# A nanobody against a Verrucomicrobiales peptidoglycan endopeptidase

The starting design was a 122-residue nanobody (VHH), modelled on a surface of strands and loops in a peptidoglycan endopeptidase from Verrucomicrobiales. All structures and effects on binding described here were computed, and none was measured. Residues are numbered sequentially along each chain shown, without an antibody numbering scheme.

Target sequence: MLHNGKAIPPRNAPPQVKRAIAAANSLVNKPYRLGGGHRKHYDSHYDCSGSTSFVLKEAGLLTSTRHSKLFLNYGQKGAGDWISVYAKNGHVFMVICGLRFDTTGSGRRGEGPRWRVDGRNARNFLVRHPTGL

Starting nanobody: QVQLAESGGGLVQAGGSLRLSCAASGRNSRALRMGWFRQAPGKERDFVAGIIVAGGSPYYADSVKGRFTITRDNYKNTLYLQMDSLKPEDTAVYYCKGGFFSVSENSYYRVWGQGTLVTVSS

Structure prediction before any mutation:
């Protein structure tokens, strides 16, 4: 459920998932920059992998920031029960409780990380998930 | 509340095709994700294919990419798996899985179907 562009965590979500949602909410409307979030954990701009790394690190599900290619082998294969990471060379995004968190929307350029209500073509993505989630 | 029922399994020769269906029944919950998993005898349940309901494109396990196609009829709340070029290693019980949000309970929950057996003979 989205309210004012932020996700309301489900009552029954595990603590790590609640932390991931809170972390994602803190990045909503930050602008996009290639390399954003890679040198600084708390940054003014984020790219796709920087924002994905931020969310997972805040949830305790990742220890170091990764570029999008390095998410191809993150965690376990397939969609998670709560958190899924979709990755390909050049892009990565998340689905948390069925809601997409992504730097790419309907525009041609990255709009920064936020919850997206529109669909996305995921045909060329591999899907991974953090263990147990 | 929501129940998932698979159908379409059966016995087929290698190289053949089958189409699985997963009907979602029940009210007051919104599907956010749906997918297919399979479990071969003596093995763990493995991901096969999935879709994000809100307009997302499907994604596939490497072992089935190019041979299987997942689709969803949003109007009927039915998920399909078209399986082509079947191999004996595709033999498994196939399960439908959905992620649903209940607005009234403010809860996200997951539902499995009971499974449908697919046997591919050589």
């Amino acid at each position: 459920m989205l309210h004012n562009g932020k996700a309301i965590p489900p009552r029954n979500a595990p603590p790590q998932v609640k932390r991931a949602i809170a972390a994602a909410n803190s990045l909503v409307n930050k602008p996009y920059r290639l390399g954003g979030g890679h040198r600084k954990h708390y940054d003014s701009h984020y790219d796709c992998s920087g924002s994905t790394s931020f969310v997972l690190k805040e949830a305790g599900l990742l220890t170091s920031t990764r570029h999008s290619k390095l998410f191809l082998n993150y965690g376990q294969k397939g969609a998670g029960d709560w958190i899924s990471v979709y990755a390909k060379n050049g892009h990565v995004f998340m689905v948390i409780c069925g809601l997409r968190f992504d730097t790419t929307g309907s525009g041609r350029r990255g709009e920064g990380p936020r919850w997206r209500v529109d669909g996305r073509n995921a045909r060329n993505f591999l899907v991974r998930h953090p263990t147990g989630l | 509340q929501v129940q998932l029922a698979e159908s379409g399994g059966g016995l087929v020769q290698a190289g053949g095709s089958l189409r699985l269906s997963c009907a979602a029944s029940g009210r007051n919950s919104r599907a956010l994700r749906m997918g297919w998993f399979r479990q071969a005898p003596g093995k763990e349940r493995d991901f096969v294919a999935g879709i994000i309901v809100a307009g997302g494109s499907p994604y596939y396990a490497d072992s089935v990419k190019g041979r299987f196609t997942i689709t969803r009829d949003n109007y009927k709340n039915t998920l399909y798996l078209q399986m082509d070029s079947l191999k004996p290693e595709d033999t498994a019980v196939y399960y439908c899985k959905g992620g649903f949000f209940s607005v009234s309970e403010n809860s996200y929950y997951r539902v499995w179907g009971q499974g449908t057996l697919v046997t591919v003979s050589s």

In CDR1, the binder's Leu32 and Arg33 rested on target Gly98, with Arg33 also hydrogen bonding to target Ser84 and the Gly80 backbone. CDR2 faced the target's strands, placing Ile52 on Val95 and Tyr59 on Tyr86 and Val127. In CDR3, Lys97 and Arg110 formed salt bridges with target Asp81, while residues 105 to 108 ran alongside the target's Pro10 to Asn12 loop. Each round made one or two swaps in the best design so far, the incumbent.

## Round 1: L32I and Y108F

For this binder, L32I with Y108F was predicted to hinder binding. Leu32 had lain against target Gly98, and Tyr108 against target Pro10, Trp82 and Cys97, with its backbone bonded to Asn12. The swaps only moved a branch point and removed a hydroxyl, yet the variant could not be placed reliably on the target. Neither swap could be singled out, and both were dropped.

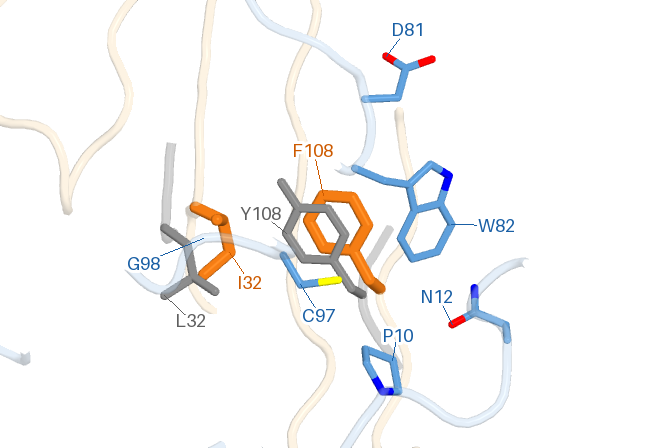
Y108F and L32I, with old side chains in gray, new ones in orange, and target residues including Pro10, Trp82 and Gly98 in blue. In every panel, a dashed line is a polar contact in that particular model; the text goes by what most predictions agree on, which may be fewer bonds.

## Round 2: G55S and Y108W

Calculations indicated that G55S with Y108W disfavored complex formation. Gly55 in CDR2 had only grazed target Gly119 and Arg120. Serine added a small polar group there, while tryptophan enlarged the ring that had met target Pro10 and Trp82. The modelled complex was too uncertain to reveal a cause, and the starting design remained the incumbent.

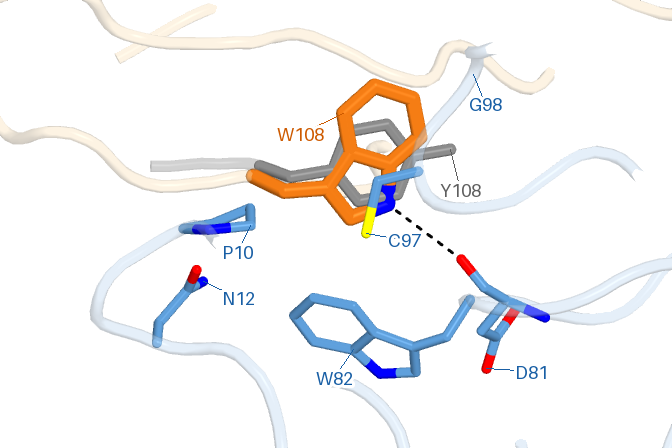
Y108W with target Pro10, Asn12, Trp82 and Cys97.

## Round 3: G55L

Built from the incumbent, the G55L variant was predicted to be the stronger binder. Where glycine had offered no side chain, leucine reached target Tyr86, Phe93, Val95 and Arg100, and its backbone hydrogen bonded to that of target Arg120.

Elsewhere, binder Arg33 lost its bond to target Ser84 and its contact with Gly98, and binder Tyr59 lost its bond to target Tyr86. Covering the largely nonpolar strand surface probably outweighed these losses, since exposed polar groups can bond to water instead. G55L was carried forward.

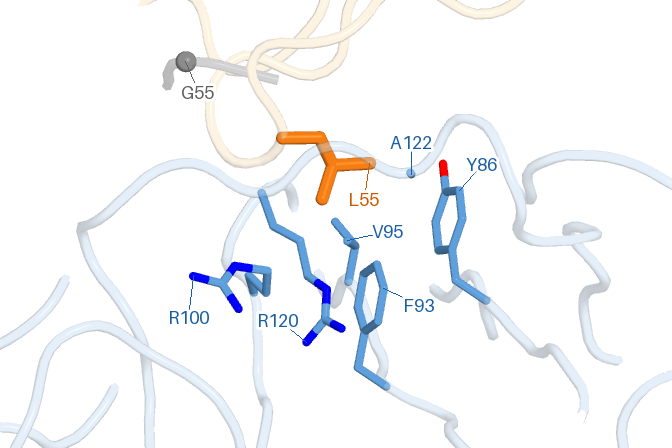
G55L with target Tyr86, Phe93, Val95, Arg100 and Arg120, the old binder laid onto the new pose.

## Round 4: E105R

Set against the incumbent, E105R was computed to be worse. This CDR3 position made only marginal contact with target Arg11, before and after. Placing a positive charge near that arginine may have been unfavorable, though the direct contacts did not explain the result. Glutamate stayed.

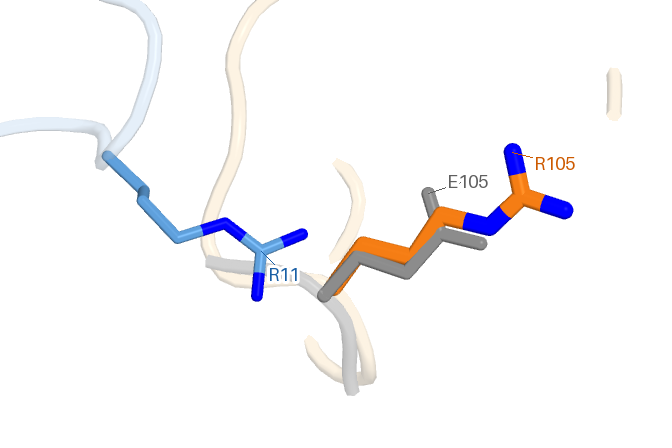
E105R with target Arg11.

## Round 5: G56K and N106S

The pair G56K and N106S was predicted to be binding-neutral. Lys56 made new contact with target Gly119 and formed a backbone bond with target Arg120, while binder Leu55 lost its own. Ser106 kept the backbone pairing with target Arg11 and leaned against that residue, but lacked asparagine's bond to the target's Pro9 backbone. Gains and losses may have cancelled, and neither swap was retained.

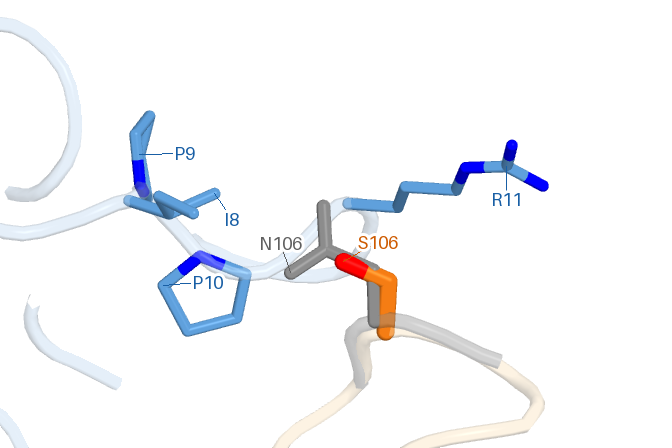
N106S with target Ile8, Pro9, Pro10 and Arg11.

## Round 6: N106D and R110K

In the calculations, N106D with R110K disfavored association. Asp106 still paired with the backbone of target Arg11 but lost the bond to Pro9, as expected when a carboxylate replaces an amide donor. Lys110 preserved the salt bridge to target Asp81. Either the new charge near a backbone carbonyl or the loss of arginine's broad guanidinium group could have mattered. The incumbent stood.

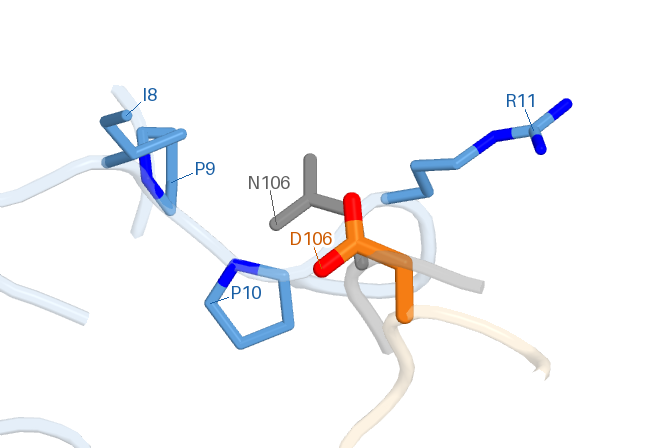
N106D with the target loop from Ile8 to Arg11.

## Round 7: A54I and F101L

The variant carrying A54I and F101L was modelled as a far stronger binder than the incumbent. Ala54 in CDR2 had merely skimmed the surface, whereas isoleucine settled against target Val95, Gly98 and Val117. In CDR3, Leu101 kept phenylalanine's contact with target Pro10 but gave up Met1. Binder Leu55 also lost its backbone bond to target Arg120.

Extending the nonpolar contact beside Leu55 was a plausible source of the gain, although the swaps were not tested separately. Both were carried forward.

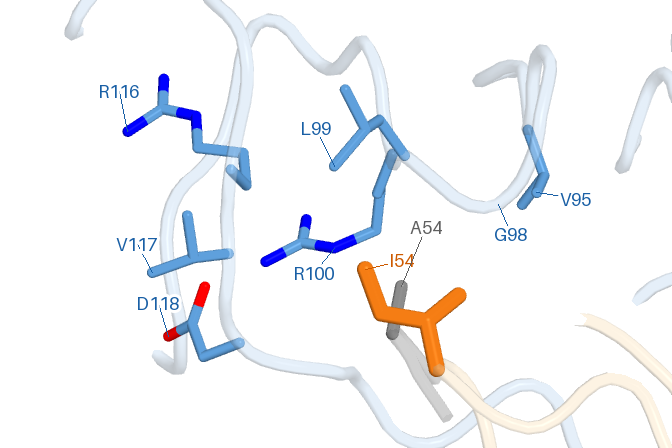
A54I with target Val95, Gly98, Val117 and their neighbors.

## Round 8: L32A and L55F

Relative to the new incumbent, L32A with L55F was predicted to be far worse. Ala32 scarcely reached target Gly98. Phe55 held target Phe93 and Val95 but exchanged Tyr86 for Arg100, and binder Ile54 lost its packing against target Val95, Gly98 and Val117. New contacts from binder Ile52 and Tyr108 did not compensate. The rigid ring may have unseated its neighbor, though shortening residue 32 could also have contributed. Both swaps were discarded.

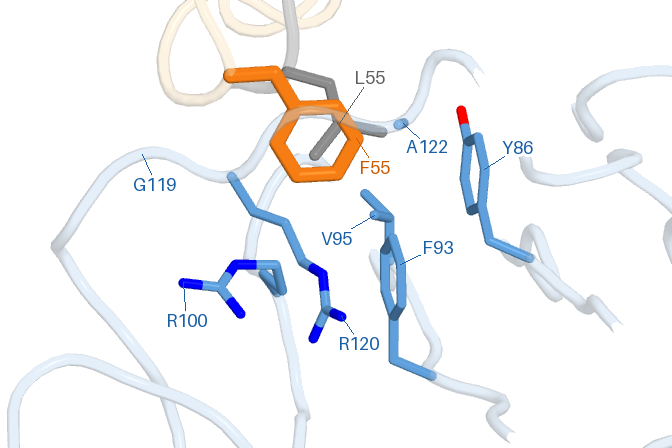
L55F with target Tyr86, Phe93, Val95 and Arg100.

## Round 9: S107I

For this nanobody, S107I was predicted to leave binding about the same. Serine had brushed target Pro10, Arg11 and Asn12, and isoleucine made firmer contact with Asn12. A hydrocarbon side chain probably gained little against that polar loop residue. Serine was kept.

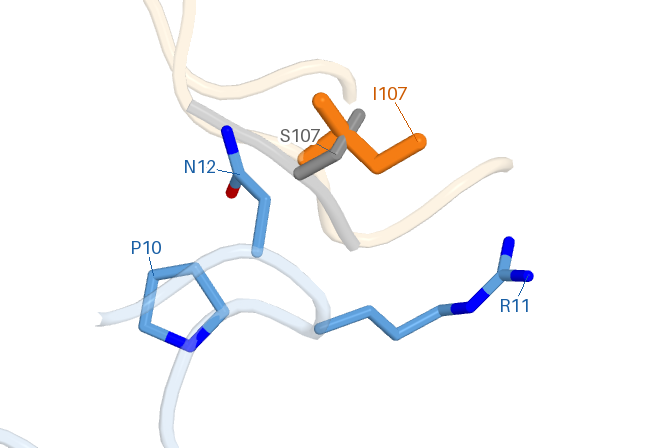
S107I with target Pro10, Arg11 and Asn12.

## Round 10: L32Q and V103I

Calculations indicated that L32Q with V103I was neutral toward complex formation. Gln32 maintained contact with target Gly98 and added a hydrogen bond to the Cys97 backbone. Binder residue 103 stayed at the fringe, near target Met1. The new bond may only have repaid the cost of stripping water from the amide, and the incumbent was unchanged.

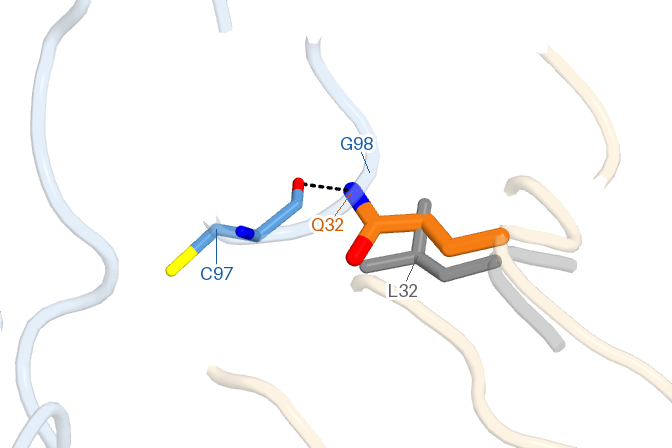
L32Q with target Cys97 and Gly98.

## Round 11: I54T

Made from the incumbent, the I54T variant was predicted to be the weaker binder. Threonine hydrogen bonded to the backbone of target Gly98 but surrendered isoleucine's packing against Val95, Gly98 and Val117. Nearby contacts shifted too, with target Val95 losing binder Leu55 and gaining binder Ile52. This lone swap suggested that nonpolar contact at position 54 was worth more than a hydrogen bond. Isoleucine stayed.

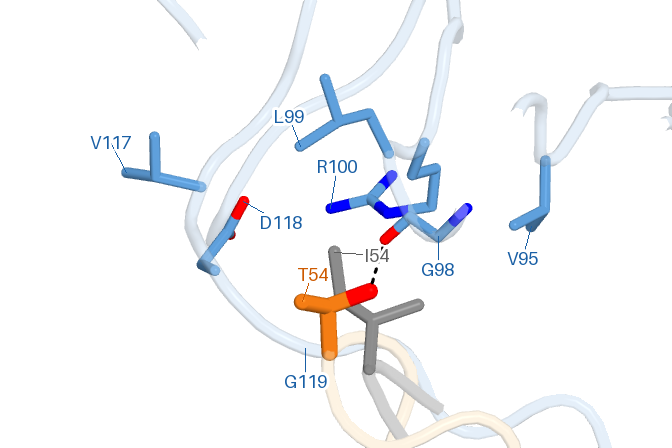
I54T with target Val95, Gly98 and Val117.

## Round 12: L32M and E105D

Compared with the incumbent, L32M with E105D was computed to be worse. Methionine lay on target Gly98 as leucine had. Asp105 kept the backbone bond to target Arg11 and added a salt bridge to it, while binder Ile54 traded target Gly98 for Arg100. These contacts gave no clear reason for the decline, and the pair was dropped.

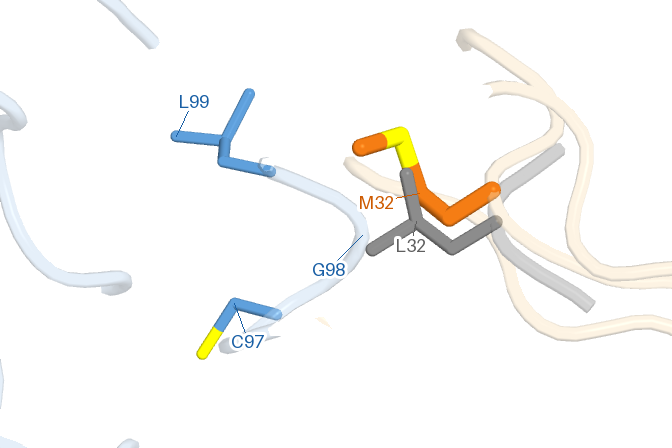
L32M with target Cys97, Gly98 and Leu99.

## Round 13: G99N and Y108M

Together, G99N and Y108M were predicted to help binding. Gly99 in CDR3 had had no consistent partner, whereas asparagine hydrogen bonded to target Asp81. Met108 preserved tyrosine's backbone bond to target Asn12 and its contact with Trp82. Binder Arg33 also gained contact with target Ala79, including a bond to its backbone.

An amide donor suits a carboxylate, and flexible methionine fits well against an aromatic ring, so either swap might have contributed. Both were carried forward.

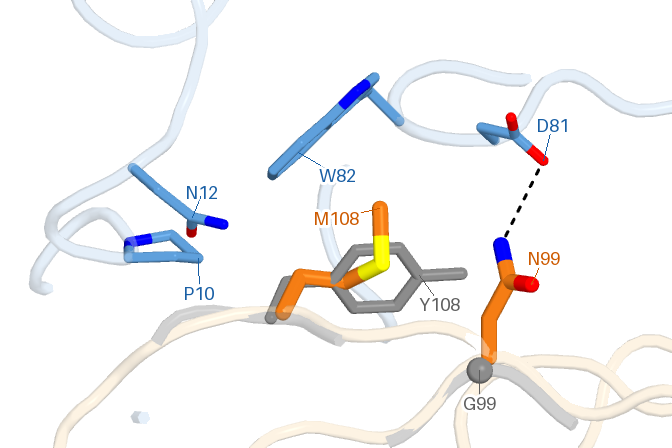
Y108M and G99N with target Pro10, Asn12, Asp81 and Trp82.

## Round 14: S104E

By calculation, S104E neither favored nor disfavored the complex. Neither serine nor glutamate engaged the target consistently from this CDR3 position, so the added charge probably faced solvent. The swap was not kept.

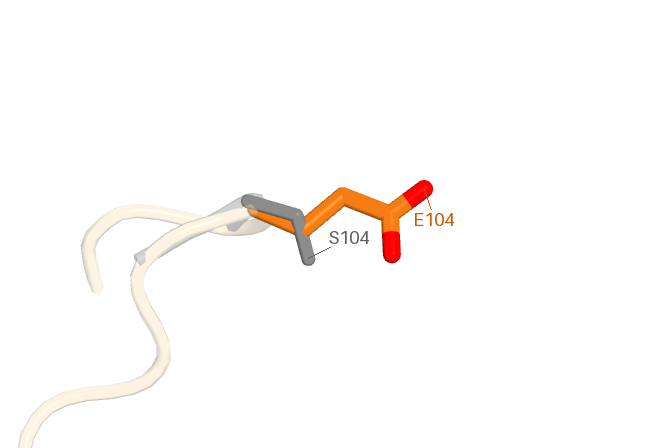
S104E, with no target residue close enough to be drawn.

## Round 15: I52V

The I52V variant was modelled as a stronger binder than the incumbent. Isoleucine had pressed against target Ala79 and Val95, which the shorter valine hardly reached. Binder Leu55 gained contact with target Gly119, and binder Tyr59 with target Gly78. Meanwhile, Leu32 left target Gly98 and Arg33 lost its bond to target Ala79. Removing a little bulk may have let CDR2 seat more comfortably, and I52V was carried forward.

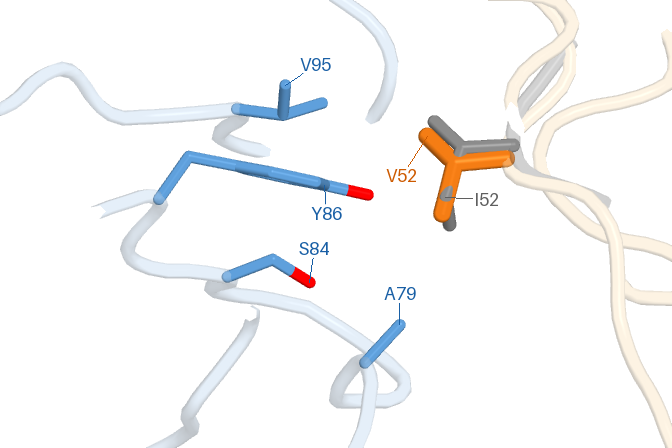
I52V with target Ala79, Ser84, Tyr86 and Val95.

## Round 16: I54V

Against that incumbent, I54V was predicted to be about equivalent. Valine retained target Val95 and Gly98 but lost isoleucine's reach to Leu99, Val117 and Asp118. Similarly sized threonine had fared worse in an earlier incumbent, which suggested that nonpolar character mattered more here than the extra reach. Isoleucine was retained.

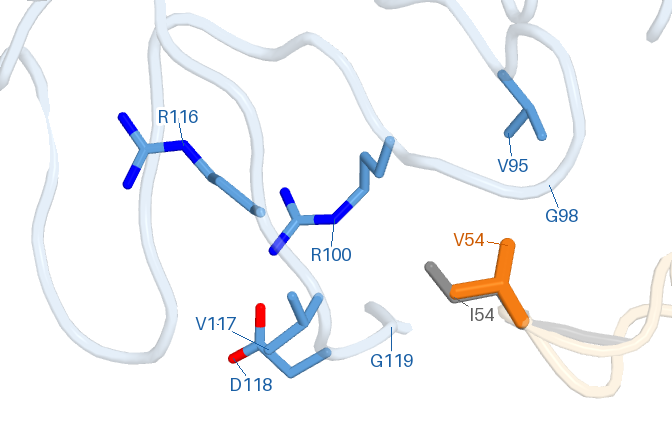
I54V with target Val95, Gly98, Val117 and Asp118.

## The resulting design

The best design overall was the incumbent from round 15, combining I52V, A54I, G55L, G99N, F101L and Y108M. It was predicted to bind far better than the starting nanobody, with a confidently modelled interface.

Final nanobody: QVQLAESGGGLVQAGGSLRLSCAASGRNSRALRMGWFRQAPGKERDFVAGIVVILGSPYYADSVKGRFTITRDNYKNTLYLQMDSLKPEDTAVYYCKGNFLSVSENSMYRVWGQGTLVTVSS

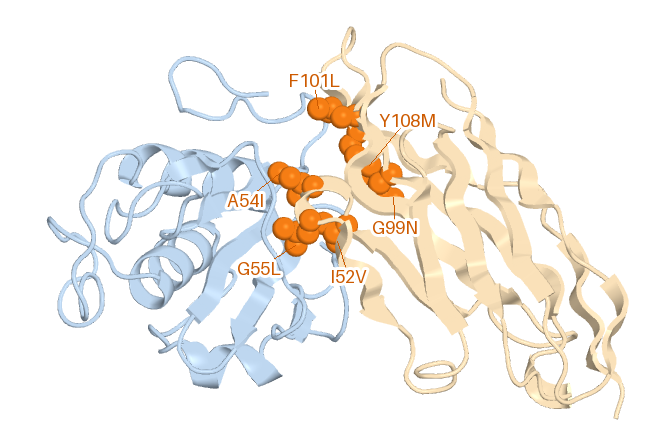
The whole final complex, with the target in pale blue, the binder in pale orange, and side chains that differ from the start as orange spheres.

## What this target wanted from a binder

The predictions favored branched aliphatic side chains in CDR2: leucine at 55 against target Tyr86, Phe93 and Val95, isoleucine or valine at 54 against target Val95 and Gly98, and a compact valine at 52. Binder Tyr59 extended this surface to target Gly78, Ala79 and Val127.

Around target Asp81, the favored design placed positive charges and a neutral donor, through Arg33, Lys97, Arg110 and Asn99. Its Glu105 and framework Asp62 formed salt bridges with target Arg11 and Lys77, respectively. Binder Asn106 bonded to the backbone of the target's N-terminal loop, while Leu101 and Met108 covered target Pro10 and Trp82.

The predictions disfavored polar threonine at 54 and arginine at 105. Phenylalanine at 55, alanine, isoleucine or methionine at 32, phenylalanine or tryptophan at 108, and N106D with R110K also warranted caution, although each was tried only in a pair. Swaps at 104 and 107 made little predicted difference, and an added hydrogen bond or salt bridge did not by itself ensure better computed binding.